# Fitting a minibinder to a strand and its hydrophobic flank

A protein that binds along a β-strand must solve two chemical problems at once: aligning its backbone for hydrogen bonding, and fitting its side chains to the neighbouring surface. On this target, a DUF4279 domain-containing protein from Pseudomonadota, that surface mixes hydrophobic groups with charges of both signs. Every structure and change in binding described here was computed, not measured.

Target sequence: MHHEDTTLASNKGRAYFGLSGYHFNPDDITRLIGLEPTKTNAAGASGALDKPVISTWEMSTEEVTDDVDIYVLTDLLTKQIEPVKDKIIQVIESHNLSPRLGVELTLSIDKDEECPEVGFGGRTTRLMSEIGAFINVDYKLSERI

Starting minibinder: MERKEMRLKTQINFTRDTEDDSLIYADIQVSSENFYKRIDMIVLYDDVDEDFRKIMREAFKEVKSR

Computed backbone of the complex, before any changes:
């Protein structure tokens, strides 16, 4: 197979579960809930003195290419965080955090091609509603014309 | 080779009923540069998926037609 065929724009997808807030230490979250994050950001790294300081704690899937299935990606996260749901709720309250389930999608389609179905299973929506998380999906659509 | 770039952002917010813990409300918002649509519903958990898929199909059609 020629590399040029595999480097044409392809579908990409990633899902993540994130906790964000002001002036918290992400290491506290890891210790309290017992899950290792994929990525953390401690506020103050940007250096802005007069801006709100936002810290984050995030669990993410790897980015999948070509055969992106949102149900699969979010189900993987749900299975990981569901066992520690009560601990997540506790840290959200004690540290005043904003929980989020996010999906980032890049869809590369030809003209007149229908976009793939995008949705969430009941296990995932139940868990997010119980945690108090909102769900975000960010679509980037690149259409060949 | 020409490509048309478009962005669509979607958010689902959940709220529990203040008097009945078994009731969940979902607020689905879809937006792009020149498009915005919102649906509020009383849901059982599985209904959110079906309604989300319907609104996304409408949103994709609207965005692609512009």
């Amino acid at each position: 197979m020629h590399h040029e065929d595999t480097t044409l724009a392809s579908n990409k997808g990633r899902a993540y579960f994130g906790l964000s807030g002001y002036h918290f230490n992400p290491d506290d979250i890891t210790r309290l809930i017992g899950l290792e994050p994929t990525k953390t950001n401690a506020a103050g790294a940007s250096g802005a003195l007069d801006k709100p300081v936002i810290s984050t704690w995030e669990m993410s899937t790897e980015e999948v290419t070509d055969d992106v299935d949102i149900y699969v990606l979010t189900d993987l996260l749900t299975k990981q965080i569901e066992p520690v749901k009560d601990k997540i709720i506790q840290v959200i309250e004690s540290h005043n955090l904003s929980p989020r389930l996010g999906v980032e999608l890049t869809l590369s389609i030809d003209k007149d091609e229908e976009c793939p179905e995008v949705g969430f299973g009941g296990r995932t929506t139940r868990l997010m509603s119980e945690i108090g998380a909102f769900i975000n999906v960010d679509y980037k659509l690149s259409e060949r014309i | 080779m020409e490509r048309k770039e478009m962005r669509l952002k979607t958010q689902i917010n959940f709220t529990r009923d203040t008097e009945d813990d078994s009731l969940i409300y979902a607020d689905i918002q879809v937006s792009s540069e020149n498009f915005y649509k919102r649906i509020d519903m009383i849901v059982l958990y599985d209904d959110v998926d079906e309604d989300f898929r319907k609104i996304m199909r409408e949103a994709f059609k609207e965005v692609k037609s512009r």

The binder's first strand paired with the target from I135 to I145, while its helix lay against target Y71, E117 to F120, and Y139. The binder has 66 residues, so higher numbers always belong to the target. Each step altered the incumbent, the best binder so far, and was compared with it.

## Step 1: T to E at position 10

This substitution was predicted to be strongly deleterious. T10, in the first strand, had made a backbone hydrogen bond with target V137; with glutamate, the complex could not be modelled reliably. A charge beside that hydrophobic residue was probably costly to desolvate.

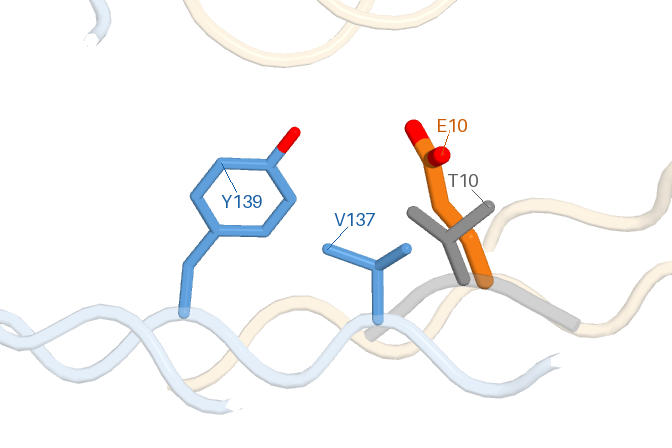
T to E at position 10 near target V137 and Y139, with the old side chain gray, the new one orange and target residues blue. The close-ups each come from a single predicted structure, whose polar contacts are dashed; the text follows the consensus of the predictions, so the two can differ.

## Step 2: E to V at position 5, Y to F at position 45

Computed binding fell sharply. On the strand, V5 touched K140 instead of hydrogen-bonding to S142. On the helix, F45 stayed against R126 but lost the backbone hydrogen bond to T125. Binder M1, E2 and R3 also lost contacts. Either substitution could have been responsible.

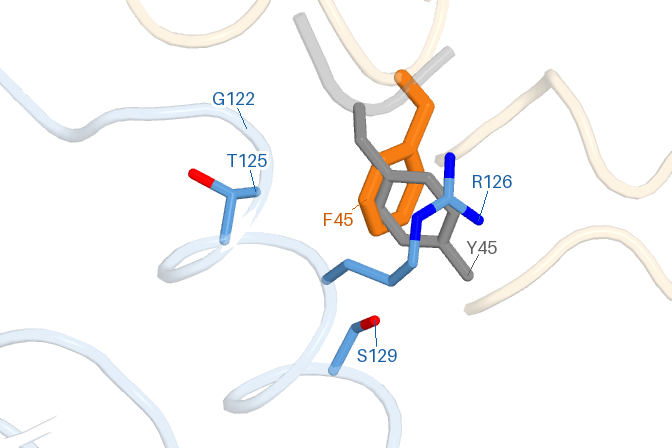
Y to F at position 45, with target T125, R126 and S129.

## Step 3: M to S at position 1, K to M at position 64

The pair was predicted to be neutral, so the incumbent stayed. S1 only grazed R144. Near the helix's end, M64 gave up lysine's salt bridge with E143 and hydrogen bond to E113, but rested against I109 and E143, perhaps compensating through nonpolar contact.

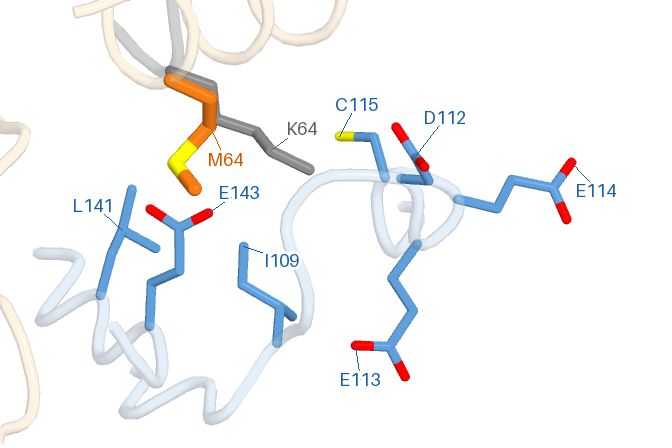
K to M at position 64, with target I109, E113 and E143.

## Step 4: E to D at position 2, L to I at 8, R to I at 53, F to E at 60

The modelled interaction became much weaker, and no dependable arrangement emerged. E2 and L8 had paired with the target strand, R53 had bonded to Y71 and E117, and F60 had covered L107, C115 and Y139. A carboxylate in that largely hydrophobic patch was one plausible cause among several.

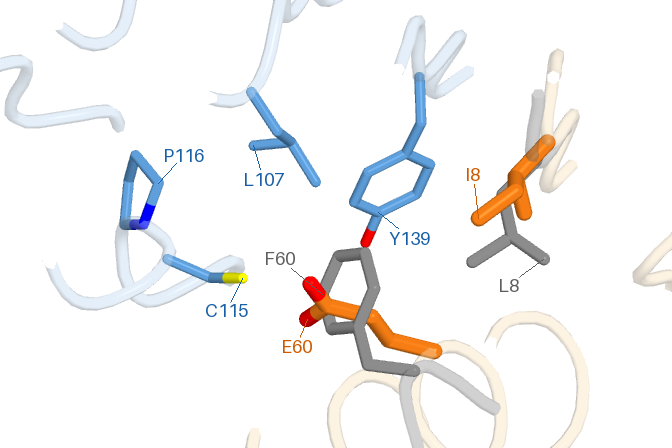
F to E at position 60 and L to I at 8, with target L107, C115 and Y139.

## Step 5: F to L at position 14

Computed binding went up, and this design became the incumbent. Late in the first strand, F14 had touched T125, M128, S129 and I135; L14 retained only S129. Meanwhile, binder R16 reached S129 and E130, and F52 exchanged G119 for V137. The smaller side chain may have let its neighbours settle, although the contacts alone did not explain the gain.

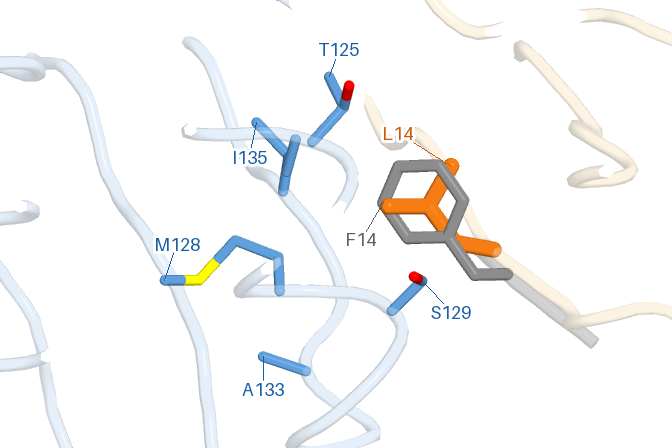
F to L at position 14, with target T125, M128, S129 and I135.

## Step 6: R to I at position 7, K to G at 9, T to Y at 10, D to N at 49

These substitutions were predicted to be highly deleterious, leaving the binder's placement uncertain. R7 and K9 had both met D138, T10 had paired with V137, and helix residue D49 had hydrogen-bonded to Y71 and the F120 backbone. Lost charges, a flexible glycine within the strand or a bulky tyrosine could each have contributed.

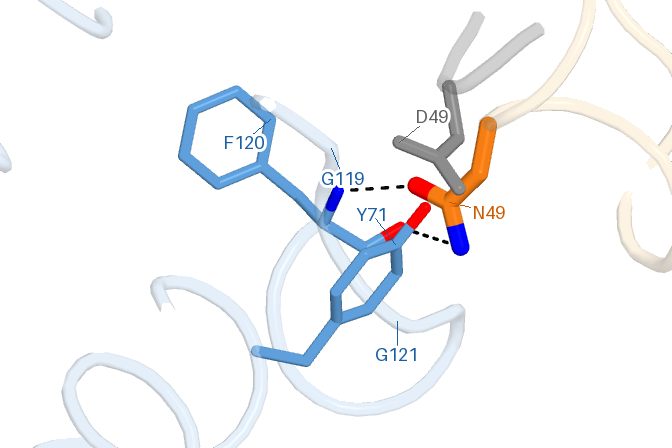
D to N at position 49, with target Y71, G119 and F120.

## Step 7: K to D at position 4, F to V at position 52

The modelled interaction got weaker. D4 lost the backbone hydrogen bond to E143, and the residues before it lost contacts too, suggesting a frayed strand end. On the helix, V52 kept V118 and F120 but no longer reached V137.

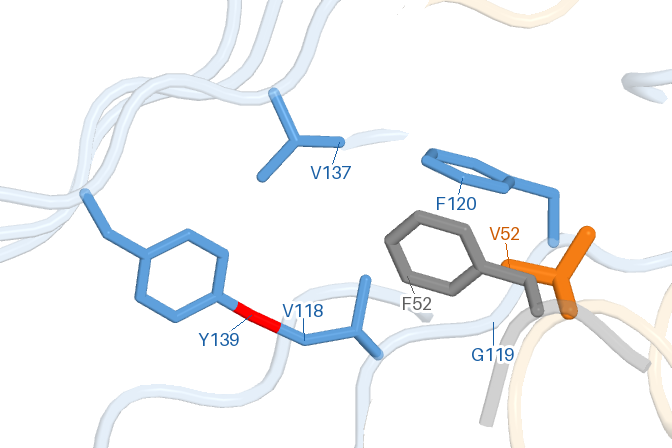
F to V at position 52, with target V118, F120 and V137.

## Step 8: R to D at position 3, R to D at position 53

Computed binding dropped steeply. D3 formed a salt bridge with R144 but surrendered arginine's hydrogen bonds to S108 and S142. D53 lost its bond to Y71 and put a negative charge beside E117, formerly a salt-bridge partner. The new ion pairing evidently did not repay these losses.

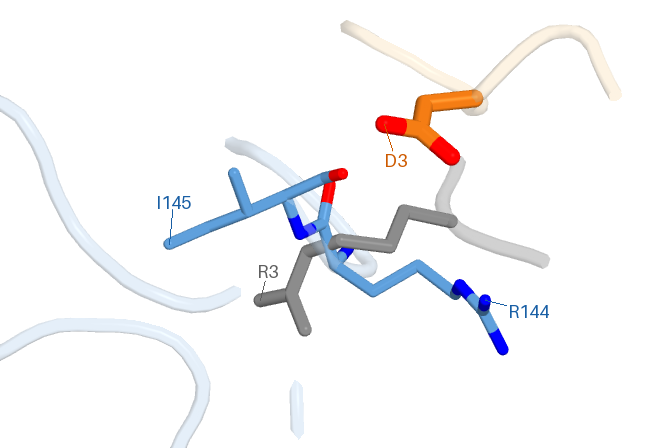
R to D at position 3 near target R144 and I145, with the old binder laid onto the new pose.

## Step 9: D to N at position 21, F to Y at position 60

Though conservative, the pair was predicted to be strongly deleterious. In a binder loop, N21 lost the salt bridge with R126. Y60 kept phenylalanine's partners and added L107, but brought a hydroxyl into mostly nonpolar surroundings. Either effect might explain the decline.

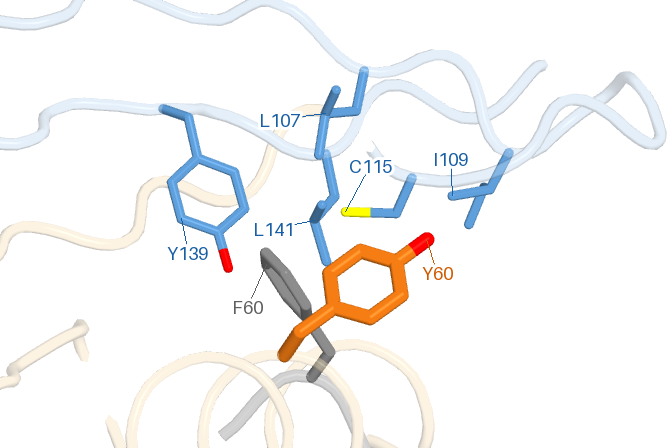
F to Y at position 60, with target L107, C115, Y139 and L141.

## Step 10: E to V at position 2, R to K at 3, D to E at 49, M to R at 56

The modelled interaction weakened greatly. V2 and K3 merely brushed E143, abandoning the bonds to I145, S108 and S142. E49 kept Y71 but lost the F120 backbone and approached the like-charged E117. R56 left Y139 for C115 and a salt bridge with D112. Preserving charge at positions 3 and 49 had not preserved their bonding.

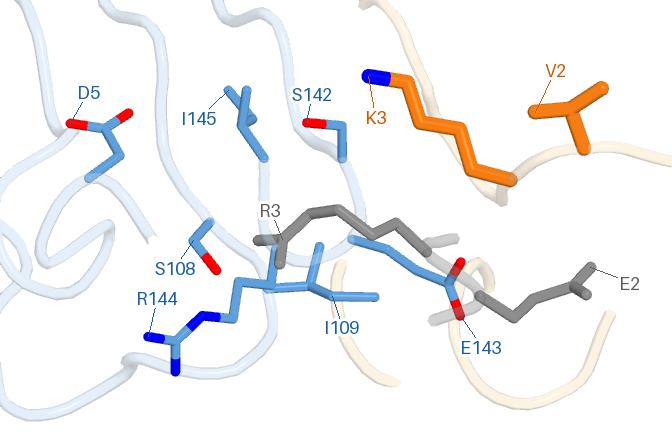
R to K at position 3 and E to V at 2, with target S108, S142, E143 and I145.

## Step 11: R to K at position 57, K to M at position 64

Computed binding was essentially unchanged, and the incumbent remained. The helix lost its salt bridges from position 57 to E117 and from 64 to E143, while M64 lay against I109 and E143. Those ion pairs apparently contributed little, as is common where water competes.

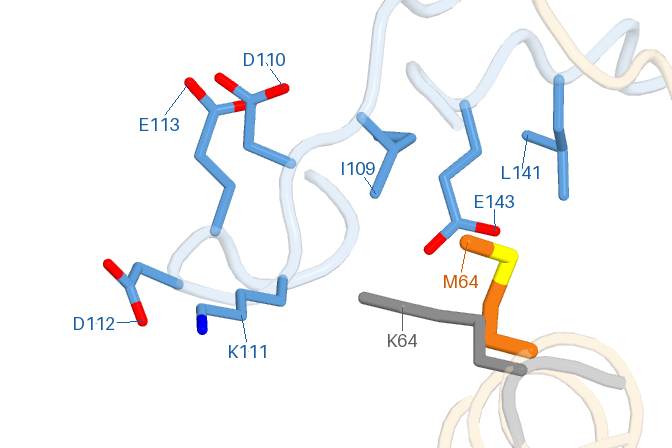
K to M at position 64, with target I109 and E143.

## Step 12: R to P at position 16, M to F at position 56

This pair was predicted to be beneficial and was carried forward. M56 had touched only Y139, whereas F56 spanned V118, F120, V137 and Y139. At the strand's end, P16 gave up most of arginine's contact but removed a positive charge near R126. Better hydrophobic filling and reduced repulsion may both have helped.

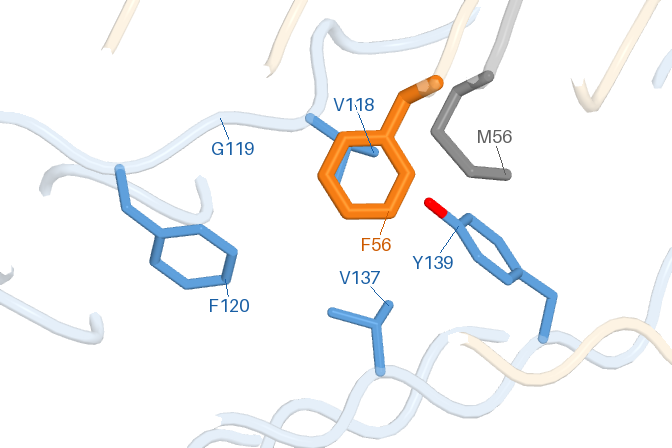
M to F at position 56, with target V118, F120, V137 and Y139.

## Step 13: T to M at position 10, F to Y at 35, F to V at 52, F to V at 60

The modelled interaction got stronger, making this the incumbent. M10 kept the backbone bond to V137 and added nonpolar contact with it, a contrast with the glutamate of step 1. Position 35, on the third strand, remained outside the interface. V52 still met F120, and V60 retained only Y139. Smaller helix residues may have accommodated M10 and F56, but no substitution could be credited individually.

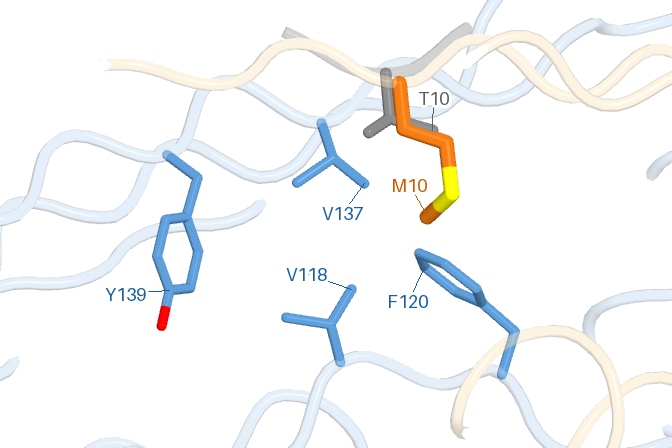
T to M at position 10, with target V118, F120, V137 and Y139.

## Step 14: R to M at position 3, K to R at 4, D to Y at 49, R to E at 53

Computed binding went down substantially. R4 preserved the strand pairing, but M3 lost arginine's hydrogen bonds, and Y49 lost those to Y71 and F120. E53 bonded to Y71 while facing the like-charged E117. Continued surface contact seemingly could not replace the polar interactions.

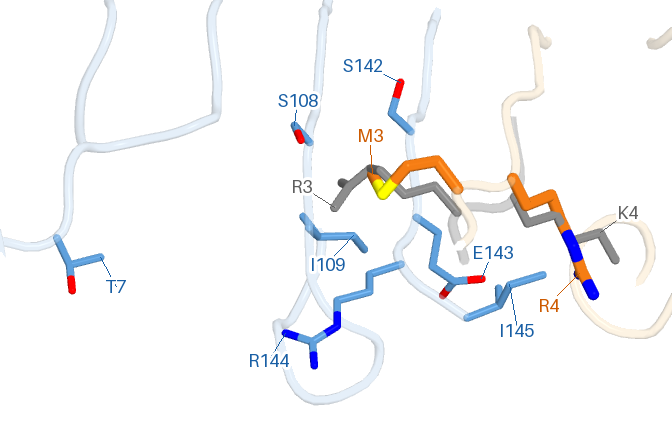
R to M at position 3 and K to R at 4, with target S108, S142, E143 and I145.

## Step 15: K to D at position 4, M to L at position 6

The prediction for this pair was deleterious. L6 reproduced methionine's contacts with L141, but D4 lost its pairing with E143, and the N-terminus loosened as in step 7. Aspartate's poor strand propensity, or repulsion from E143, offered a likely explanation.

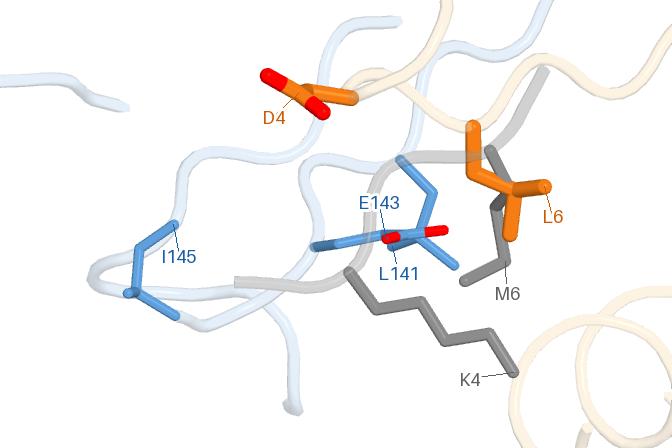
M to L at position 6 and K to D at 4, with target L141, E143 and I145.

## Step 16: E to R at position 2, L to E at 14, R to L at 53, R to W at 57

The modelled interaction was far weaker, with no trustworthy bound structure. E2 had paired with I145, L14 had rested against T125 and S129, and both arginines had met E117. Charging the hydrophobic position 14 while stripping E117 of its partners may have been too disruptive.

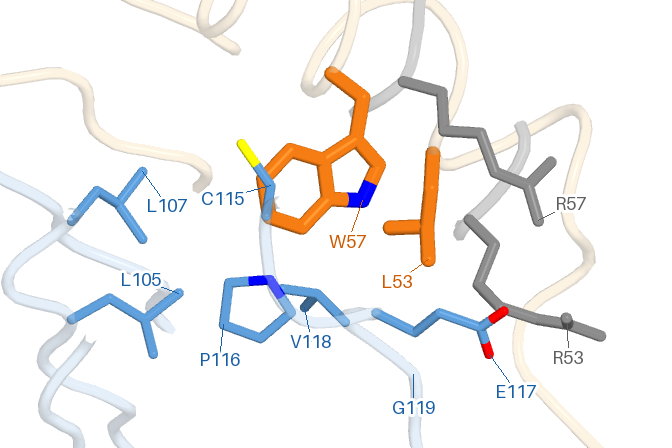
R to L at position 53 and R to W at 57, with target E117 and V118.

## Step 17: K to D at position 4, M to L at 6, R to K at 57, K to M at 64

Computed binding decreased. K57 kept the E117 salt bridge, L6 kept its backbone bond to L141, and M64 moved from E143 to L141. D4 detached, again with losses at the N-terminus. Since the two helix substitutions had been neutral together in step 11, the strand was the likelier culprit.

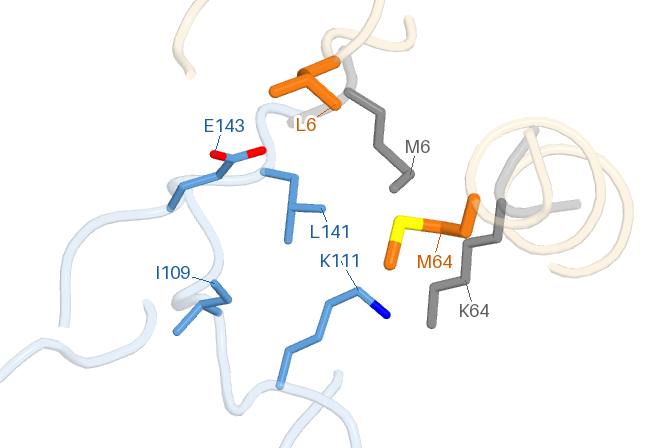
M to L at position 6 and K to M at 64, with target I109, L141 and E143.

## What this target wants from a binder

The best design came from step 13, included the substitutions of steps 5 and 12, and was predicted to bind far better than the start.

Final minibinder: MERKEMRLKMQINLTPDTEDDSLIYADIQVSSENYYKRIDMIVLYDDVDEDVRKIFREAVKEVKSR

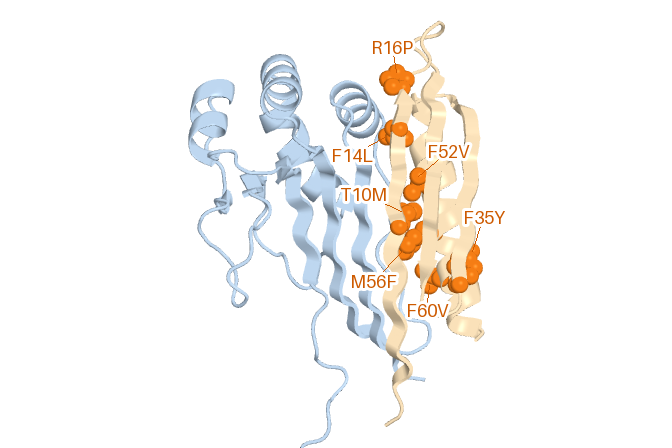
The final complex, with the target pale blue, the binder pale orange and side chains differing from the start as orange spheres.

The predictions favored continuous backbone pairing through binder positions 2, 4, 6, 8, 10 and 12. Beside it, they favored hydrophobic side chains of complementary size: methionine at 10, leucine at 14, phenylalanine at 56 and valine at 52 and 60. Of these, only leucine was tested alone.

Among polar residues, the models favored arginine at 3 for S108 and S142, aspartate at 49 for Y71 and the F120 backbone, and arginine at 53 beside E117, though these were only ever replaced in combination. The salt bridges at 57 and 64 appeared dispensable.

The predictions argued against glutamate at 10 and, less directly, against aspartate at 4, acidic residues facing E117, and charged or polar groups in the hydrophobic positions 14, 56 and 60.